The target is an acylphosphatase from Gammaproteobacteria.

Target sequence: MSRGADSGGSRASEGRVEGRVQGVSFRAAMQAAARRCGAAGWVRNRPDGSVEFLVQGDAAAVQAMLDWARRGPPGASVDAFNARETDPSPGLTDFEVRF

Starting binder sequence: SLLKEFKKLMEKMIKNKNYEEKDVKKVVKLMKKLLKEGKKDPKIFEKFLKIIENLLKYLSGRPLLRDDIQDVFVMLGEEKEFNEMEKRIEEENQ

Backbone model:
């Protein structure tokens, strides 16, 4: 395995939020939060009205992002939150809004 | 120009009444470029906003692309302009 850009201590969590979470700039706000926390990953809208994401980084950054996602941006109402730990993706260095 | 390219894309998407994921990605890419250019040139900015406003009127009742447009405006610090645009559209529909 290459000694890559990823640290050996990276953690990753994937998750989904439900509620009034689309049409409230959730994706843009999450990217800004990720950049403040130093987290990488991505966020996208799903056809069923939920928002799906992956957050990756050190344990503190991942936890901060999960805590943020439970609250959502102003205007959002998060009715359900689900997240689980998953394997980090090598080479993931930015937080992407997926369209 | 970017503005002419964007206008052509919008007219094609409106005329065809269908758009694919690749079309959404191209729209987003051009919007990001035009919003950045518009910060330097108010004339380009105003023309771009008129094109976007017309698209949003067309998308009324078809919400799929609207959320993507909103997020691009917010990502680039233009949330106020997007909100004013939607307010005008809502007033016209009353």
């Amino acid at each position: 395995m290459s000694r890559g850009a990823d640290s050996g201590g990276s953690r990753a969590s994937e998750g989904r939020v439900e509620g009034r979470v689309q049409g409230v700039s959730f994706r843009a706000a999450m990217q800004a939060a990720a950049r403040r926390c130093g987290a990488a990953g991505w966020v996208r809208n799903r056809p069923d009205g939920s928002v799906e994401f992956l957050v990756q980084g050190d344990a503190a950054a991942v936890q901060a992002m999960l805590d943020w996602a439970r609250r959502g941006p102003p205007g959002a109402s998060v009715d359900a939150f689900n997240a689980r730990e998953t394997d980090p993706s090598p080479g993931l260095t930015d937080f992407e809004v997926r369209f | 120009s970017l503005l002419k390219e964007f206008k052509k894309l919008m007219e094609k998407m409106i005329k065809n009444k269908n758009y694919e994921e690749k079309d959404v990605k191209k729209v987003v890419k051009l919007m990001k470029k035009l919003l950045k250019e518009g910060k330097k040139d108010p004339k380009i900015f105003e023309k771009f906003l008129k094109i976007i406003e017309n698209l949003l009127k067309y998308l009324s009742g078809r919400p799929l692309l609207r959320d993507d447009i909103q997020d691009v405006f917010v990502m680039l610090g233009e949330e106020k302009e997007f909100n004013e645009m939607e307010k005008r559209i809502e007033e016209e529909n009353q």

Every structure and binding outcome here is a computer prediction, not a measurement.

## Design 1: E21K

What does E21K do to predicted affinity? It raises it. Glutamate and lysine alike only graze the target's F99 from the binder's second helix, while binder D67 gains packing against target G23. These contacts don't clearly explain the benefit of reversing the charge. This design becomes the parent, the best so far, on which the next is built.

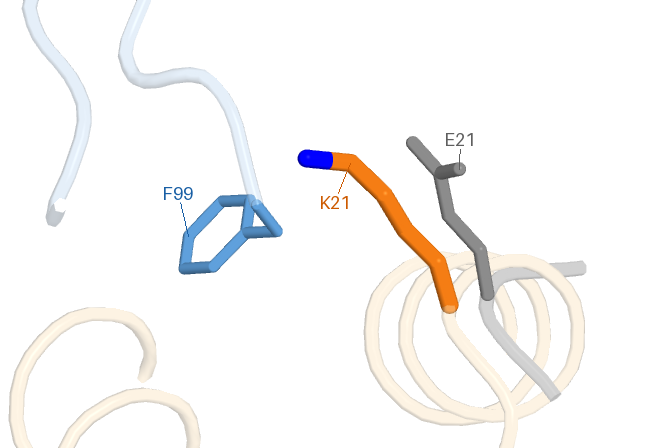
E21K near target F99, with the old side chain in gray, the new one in orange and target residues in blue. Here and below, any dashes link polar atoms that lie close in one sampled model; only those that persist from model to model count as bonds in the text.

## Design 2: Q70R

Is Q70R favourable for predicted binding? It is strongly unfavourable. Q70, on the binder's fourth helix, hydrogen bonds to S25 in a target loop. Arginine only brushes that serine, and binder D71 stops packing against target A28. The longer, charged side chain seems a poor fit.

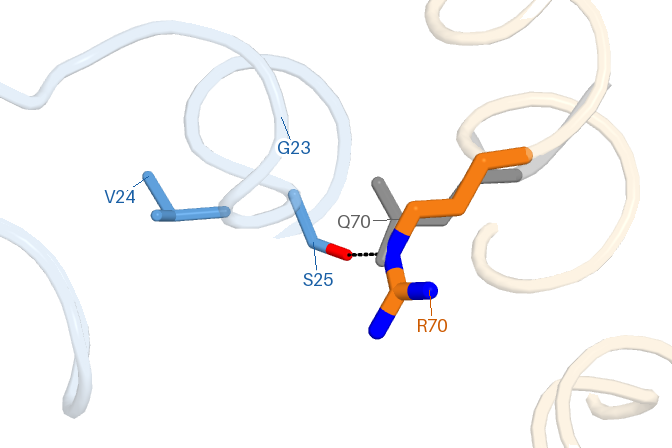
Q70R beside target G23, V24 and S25.

## Design 3: Q70E

How does Q70E compare with the parent? It is predicted to bind far worse. Glutamine's hydrogen bond to target S25 gives way to a complex that cannot be modelled reliably. Glutamate is about the same size but is charged and cannot donate a hydrogen bond, so the neutral amide probably matters.

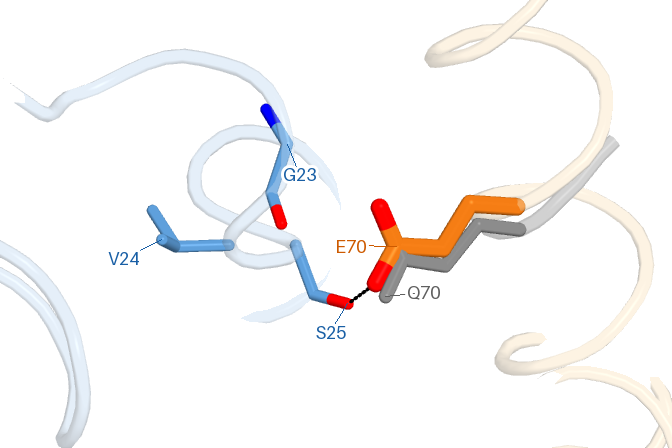
Q70E beside target G23, V24 and S25.

## Design 4: M75I

Where does M75I stand against the parent? It falls far short in predicted affinity. The binder's methionine nestles against target A28, V97 and F99, whereas the isoleucine design finds no convincing placement. Both are hydrophobic, but this patch may need methionine's flexible reach.

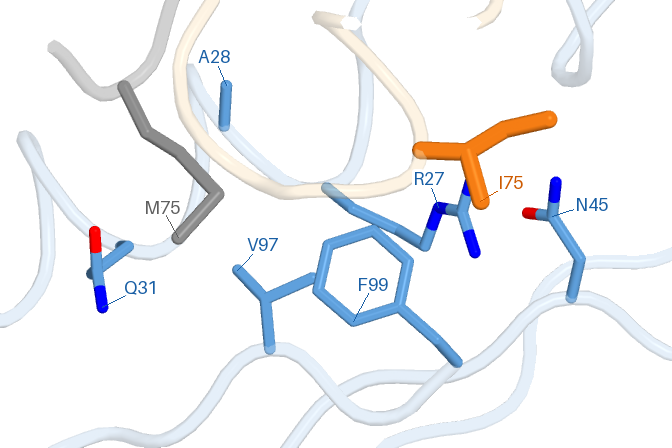
M75I laid onto the parent's pose, with target R27, A28, Q31, N45, V97 and F99.

## Design 5: R66L

How does predicted affinity respond to R66L? It drops sharply. The binder's arginine makes only glancing contact with target G23, yet with leucine the binding mode becomes uncertain. So faint a contact doesn't explain the loss.

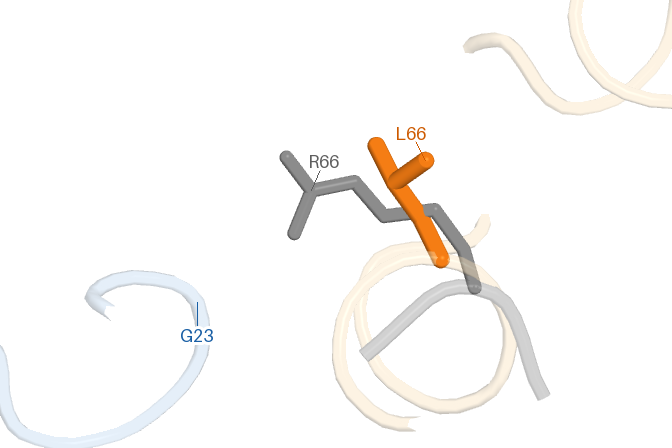
R66L near target G23.

## Design 6: D67W

Does D67W help or hurt predicted binding? It hurts badly. Binder D67 lies against target G23 and hydrogen bonds to its backbone, while its own backbone bonds to target R27. Tryptophan yields no dependable complex, perhaps because its rings are too bulky so close to the loop.

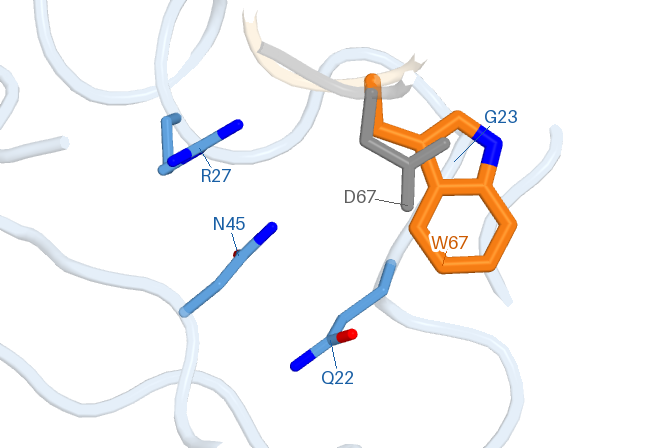
D67W laid onto the parent's pose, with target Q22, G23, R27 and N45.

## Design 7: D71E

Does D71E bind better or worse than the parent? Far worse, by prediction. Glutamate keeps aspartate's salt bridge to target R27 and hydrogen bond to the A28 backbone, and even reaches F99. Binder L64 and D67 also gain loop contacts. However, D67 loses its backbone bond to R27, and binder M75 leaves target A28 and V97. One extra carbon appears to unsettle the neighbours.

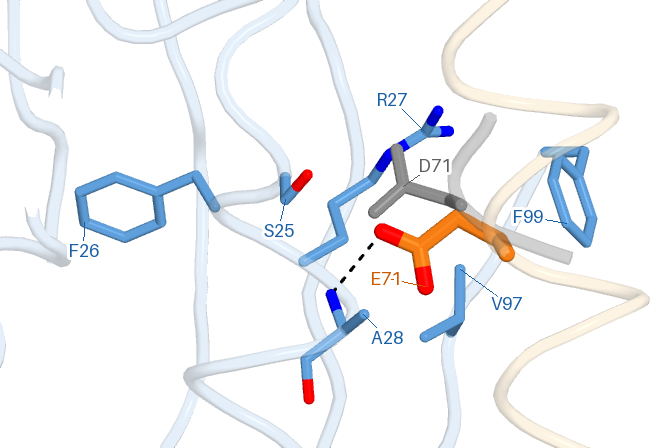
D71E among target S25, F26, R27, A28, V97 and F99.

## Design 8: V74E

How does V74E measure up? Its predicted affinity is far below the parent's. The binder's valine rests on A28 in the target's helix, and the glutamate design has no credible docked position. A longer, charged side chain is probably hard to accommodate against alanine's methyl group.

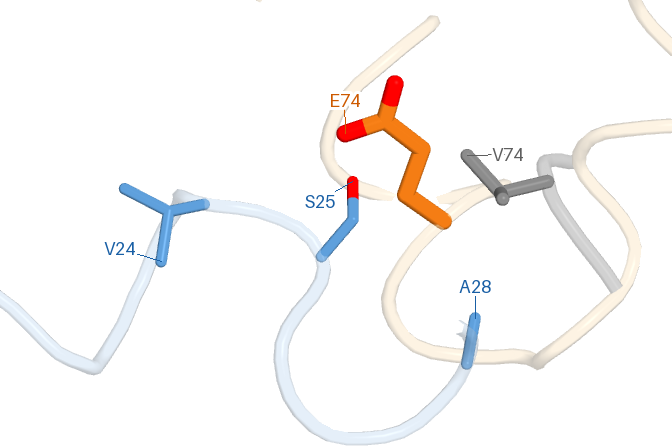
V74E laid onto the parent's pose, with target V24, S25 and A28.

## Design 9: D67Y

Which way does D67Y move predicted affinity? Steeply down. Tyrosine packs against target Q22 and G23 and keeps the backbone bond to R27, but loses aspartate's hydrogen bond to G23. Binder Q70 and D71 lose their bonds to target S25 and A28, respectively, and binder M75 leaves F99. As with tryptophan, bulk is a likely cause.

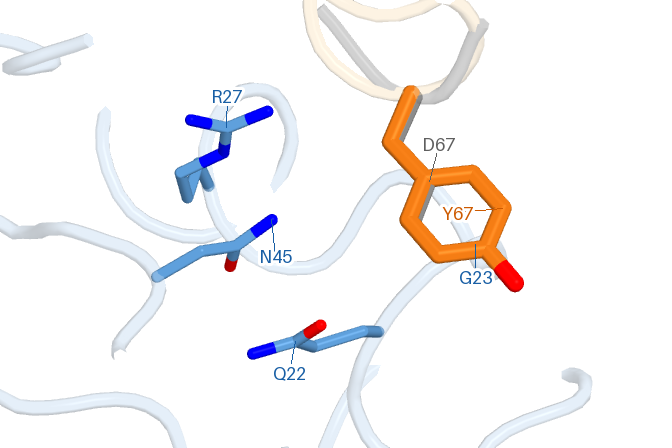
D67Y with target Q22, G23, R27 and N45.

## Design 10: V74A

Is V74A good or bad for predicted binding? It is favourable. Alanine gives up valine's packing on target A28, only skimming it and S25. Binder D71 now packs against S25 and bonds to the target's R27 backbone, and binder E79 bonds to S25, though D67 loses its bond to G23. A smaller side chain may let the helix settle closer. This is the new parent.

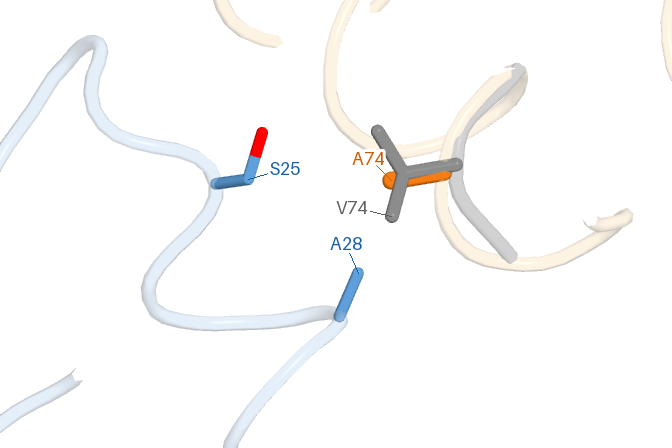
V74A beside target S25 and A28.

## Design 11: V72Y

How does V72Y fare against the parent? It is expected to bind far worse. The binder's valine sits against F99, the target's last residue, and tyrosine leaves the binder's position unresolved. There may be no room for another ring.

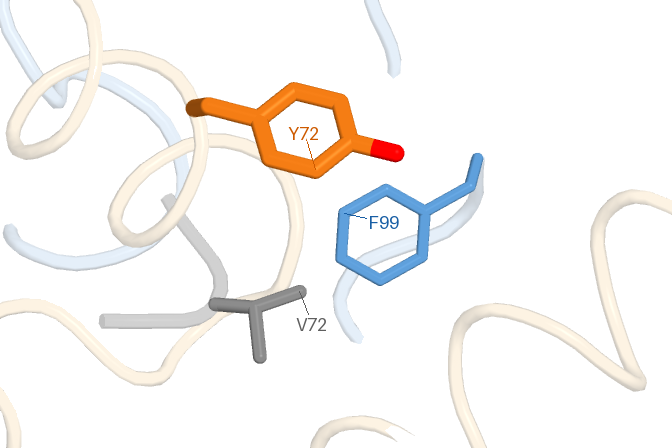
V72Y laid onto the parent's pose, with target F99.

## Design 12: D68Y

Where does D68Y land relative to the parent? Far behind in predicted affinity. Binder D68 forms a salt bridge with target R27 and packs against F99, while tyrosine gives no trustworthy arrangement. This spot between them probably needs a compact polar group.

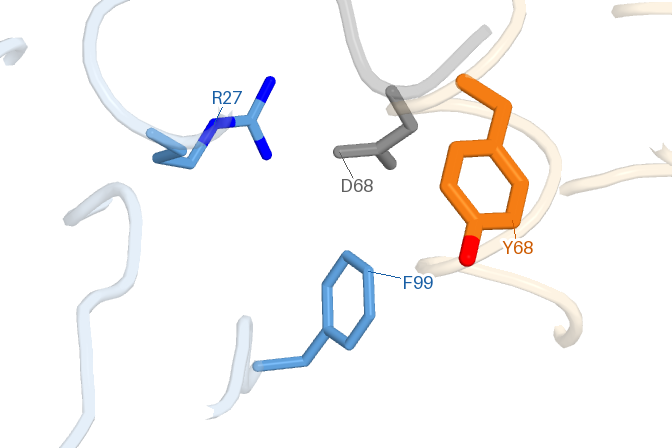
D68Y with target R27 and F99.

## Design 13: Q70R and E79G

What happens to predicted affinity with Q70R and E79G together? It plunges. In this parent, binder Q70 hydrogen bonds to the target's G23 backbone, and E79, on the fifth helix, bonds to S25. With both replaced, no reliable complex emerges. Q70R alone already did harm in an earlier parent, so the effect of E79G is unknown.

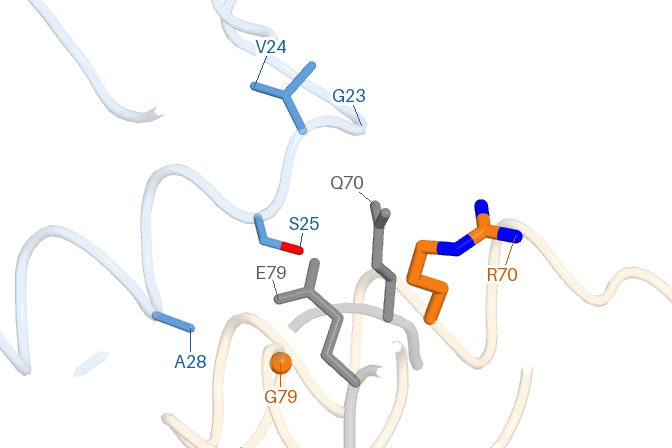
Q70R and E79G laid onto the parent's pose, with target G23, V24, S25 and A28.

## Design 14: L64Q and D68N

Are L64Q and D68N together favourable? They are, by prediction. Binder Q64 lightly touches target P47, where leucine had no lasting contact. N68 trades the salt bridge with target R27 for a hydrogen bond and stays against F99, and binder D67 regains its bond to G23. Neither replacement can be credited alone, but position 68 apparently can do without a charge. Both pass into the new parent.

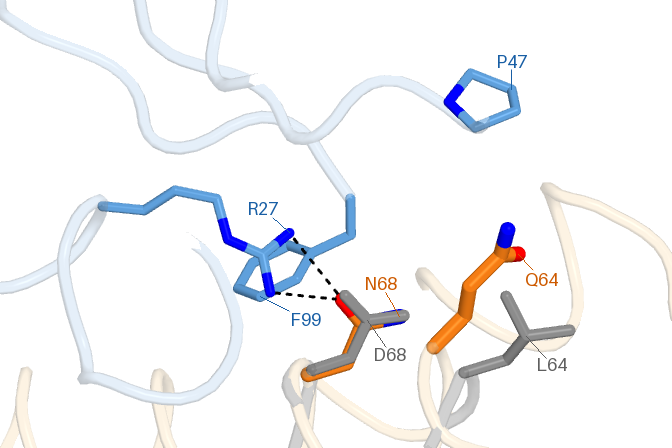
L64Q and D68N with target R27, P47 and F99.

## Design 15: E11L

How does E11L compare with the parent? It is predicted to bind better. Neither glutamate nor leucine at this site on the binder's first helix keeps contact with the target. Leucine might steady the binder's fold, but the contacts offer no explanation. The replacement is kept.

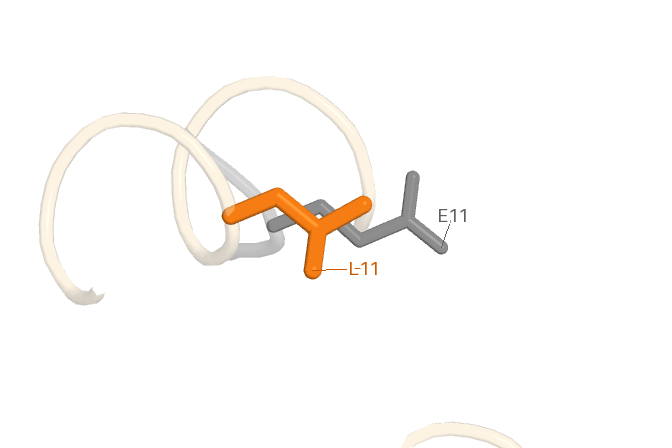
E11L, with no target residue close enough to draw.

## Design 16: D71A

How does D71A stack up against the parent? It falls far short in predicted affinity. Alanine packs against target R27 and F99 but loses aspartate's salt bridge to R27 and hydrogen bonds to the R27 and A28 backbone. The binder shifts and picks up other loop contacts, while its D67, N68 and Q70 lose their holds on target R27, F99 and G23, respectively. Together with D71E, this suggests that both aspartate's charge and its length matter.

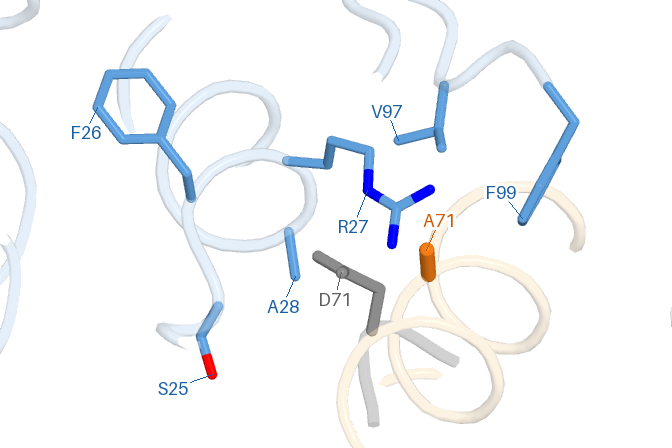
D71A among target S25, F26, R27, A28, V97 and F99.

## What this target wants

The best design is design 15, which carries E11L, E21K, L64Q, D68N and V74A. It has a confidently modelled interface and is predicted to bind far better than the starting binder.

Final sequence: SLLKEFKKLMLKMIKNKNYEKKDVKKVVKLMKKLLKEGKKDPKIFEKFLKIIENLLKYLSGRPQLRDNIQDVFAMLGEEKEFNEMEKRIEEENQ

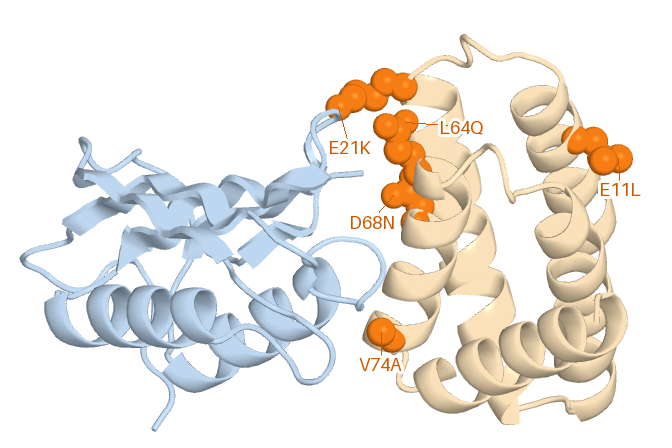
The final complex, with the target in pale blue, the binder in pale orange and side chains that differ from the start as orange spheres.

The predictions favour a binder whose fourth helix supplies compact polar side chains to the target's stretch from G23 to A28. Aspartate at binder position 71 is central, pairing with target R27 and bonding to the backbone nearby. Around it, the binder's D67 and neutral Q70 hold G23, N68 bonds to R27, and E79 reaches S25. Alanine is preferred at 74, where the binder passes close to target A28.

Beside this polar network, the target's F99 wants hydrophobic company, supplied by binder V24, V28, V72 and M75, with the methionine also covering target A28 and V97. The predictions also favour binder L11, K21 and R66, for reasons the contacts don't reveal.

They argue against aromatic rings at binder positions 67, 68 and 72, either charge at 70, glutamate at 74, isoleucine at 75, and lengthening or trimming D71. A replacement that adds a contact can still lower predicted affinity when its neighbours lose theirs.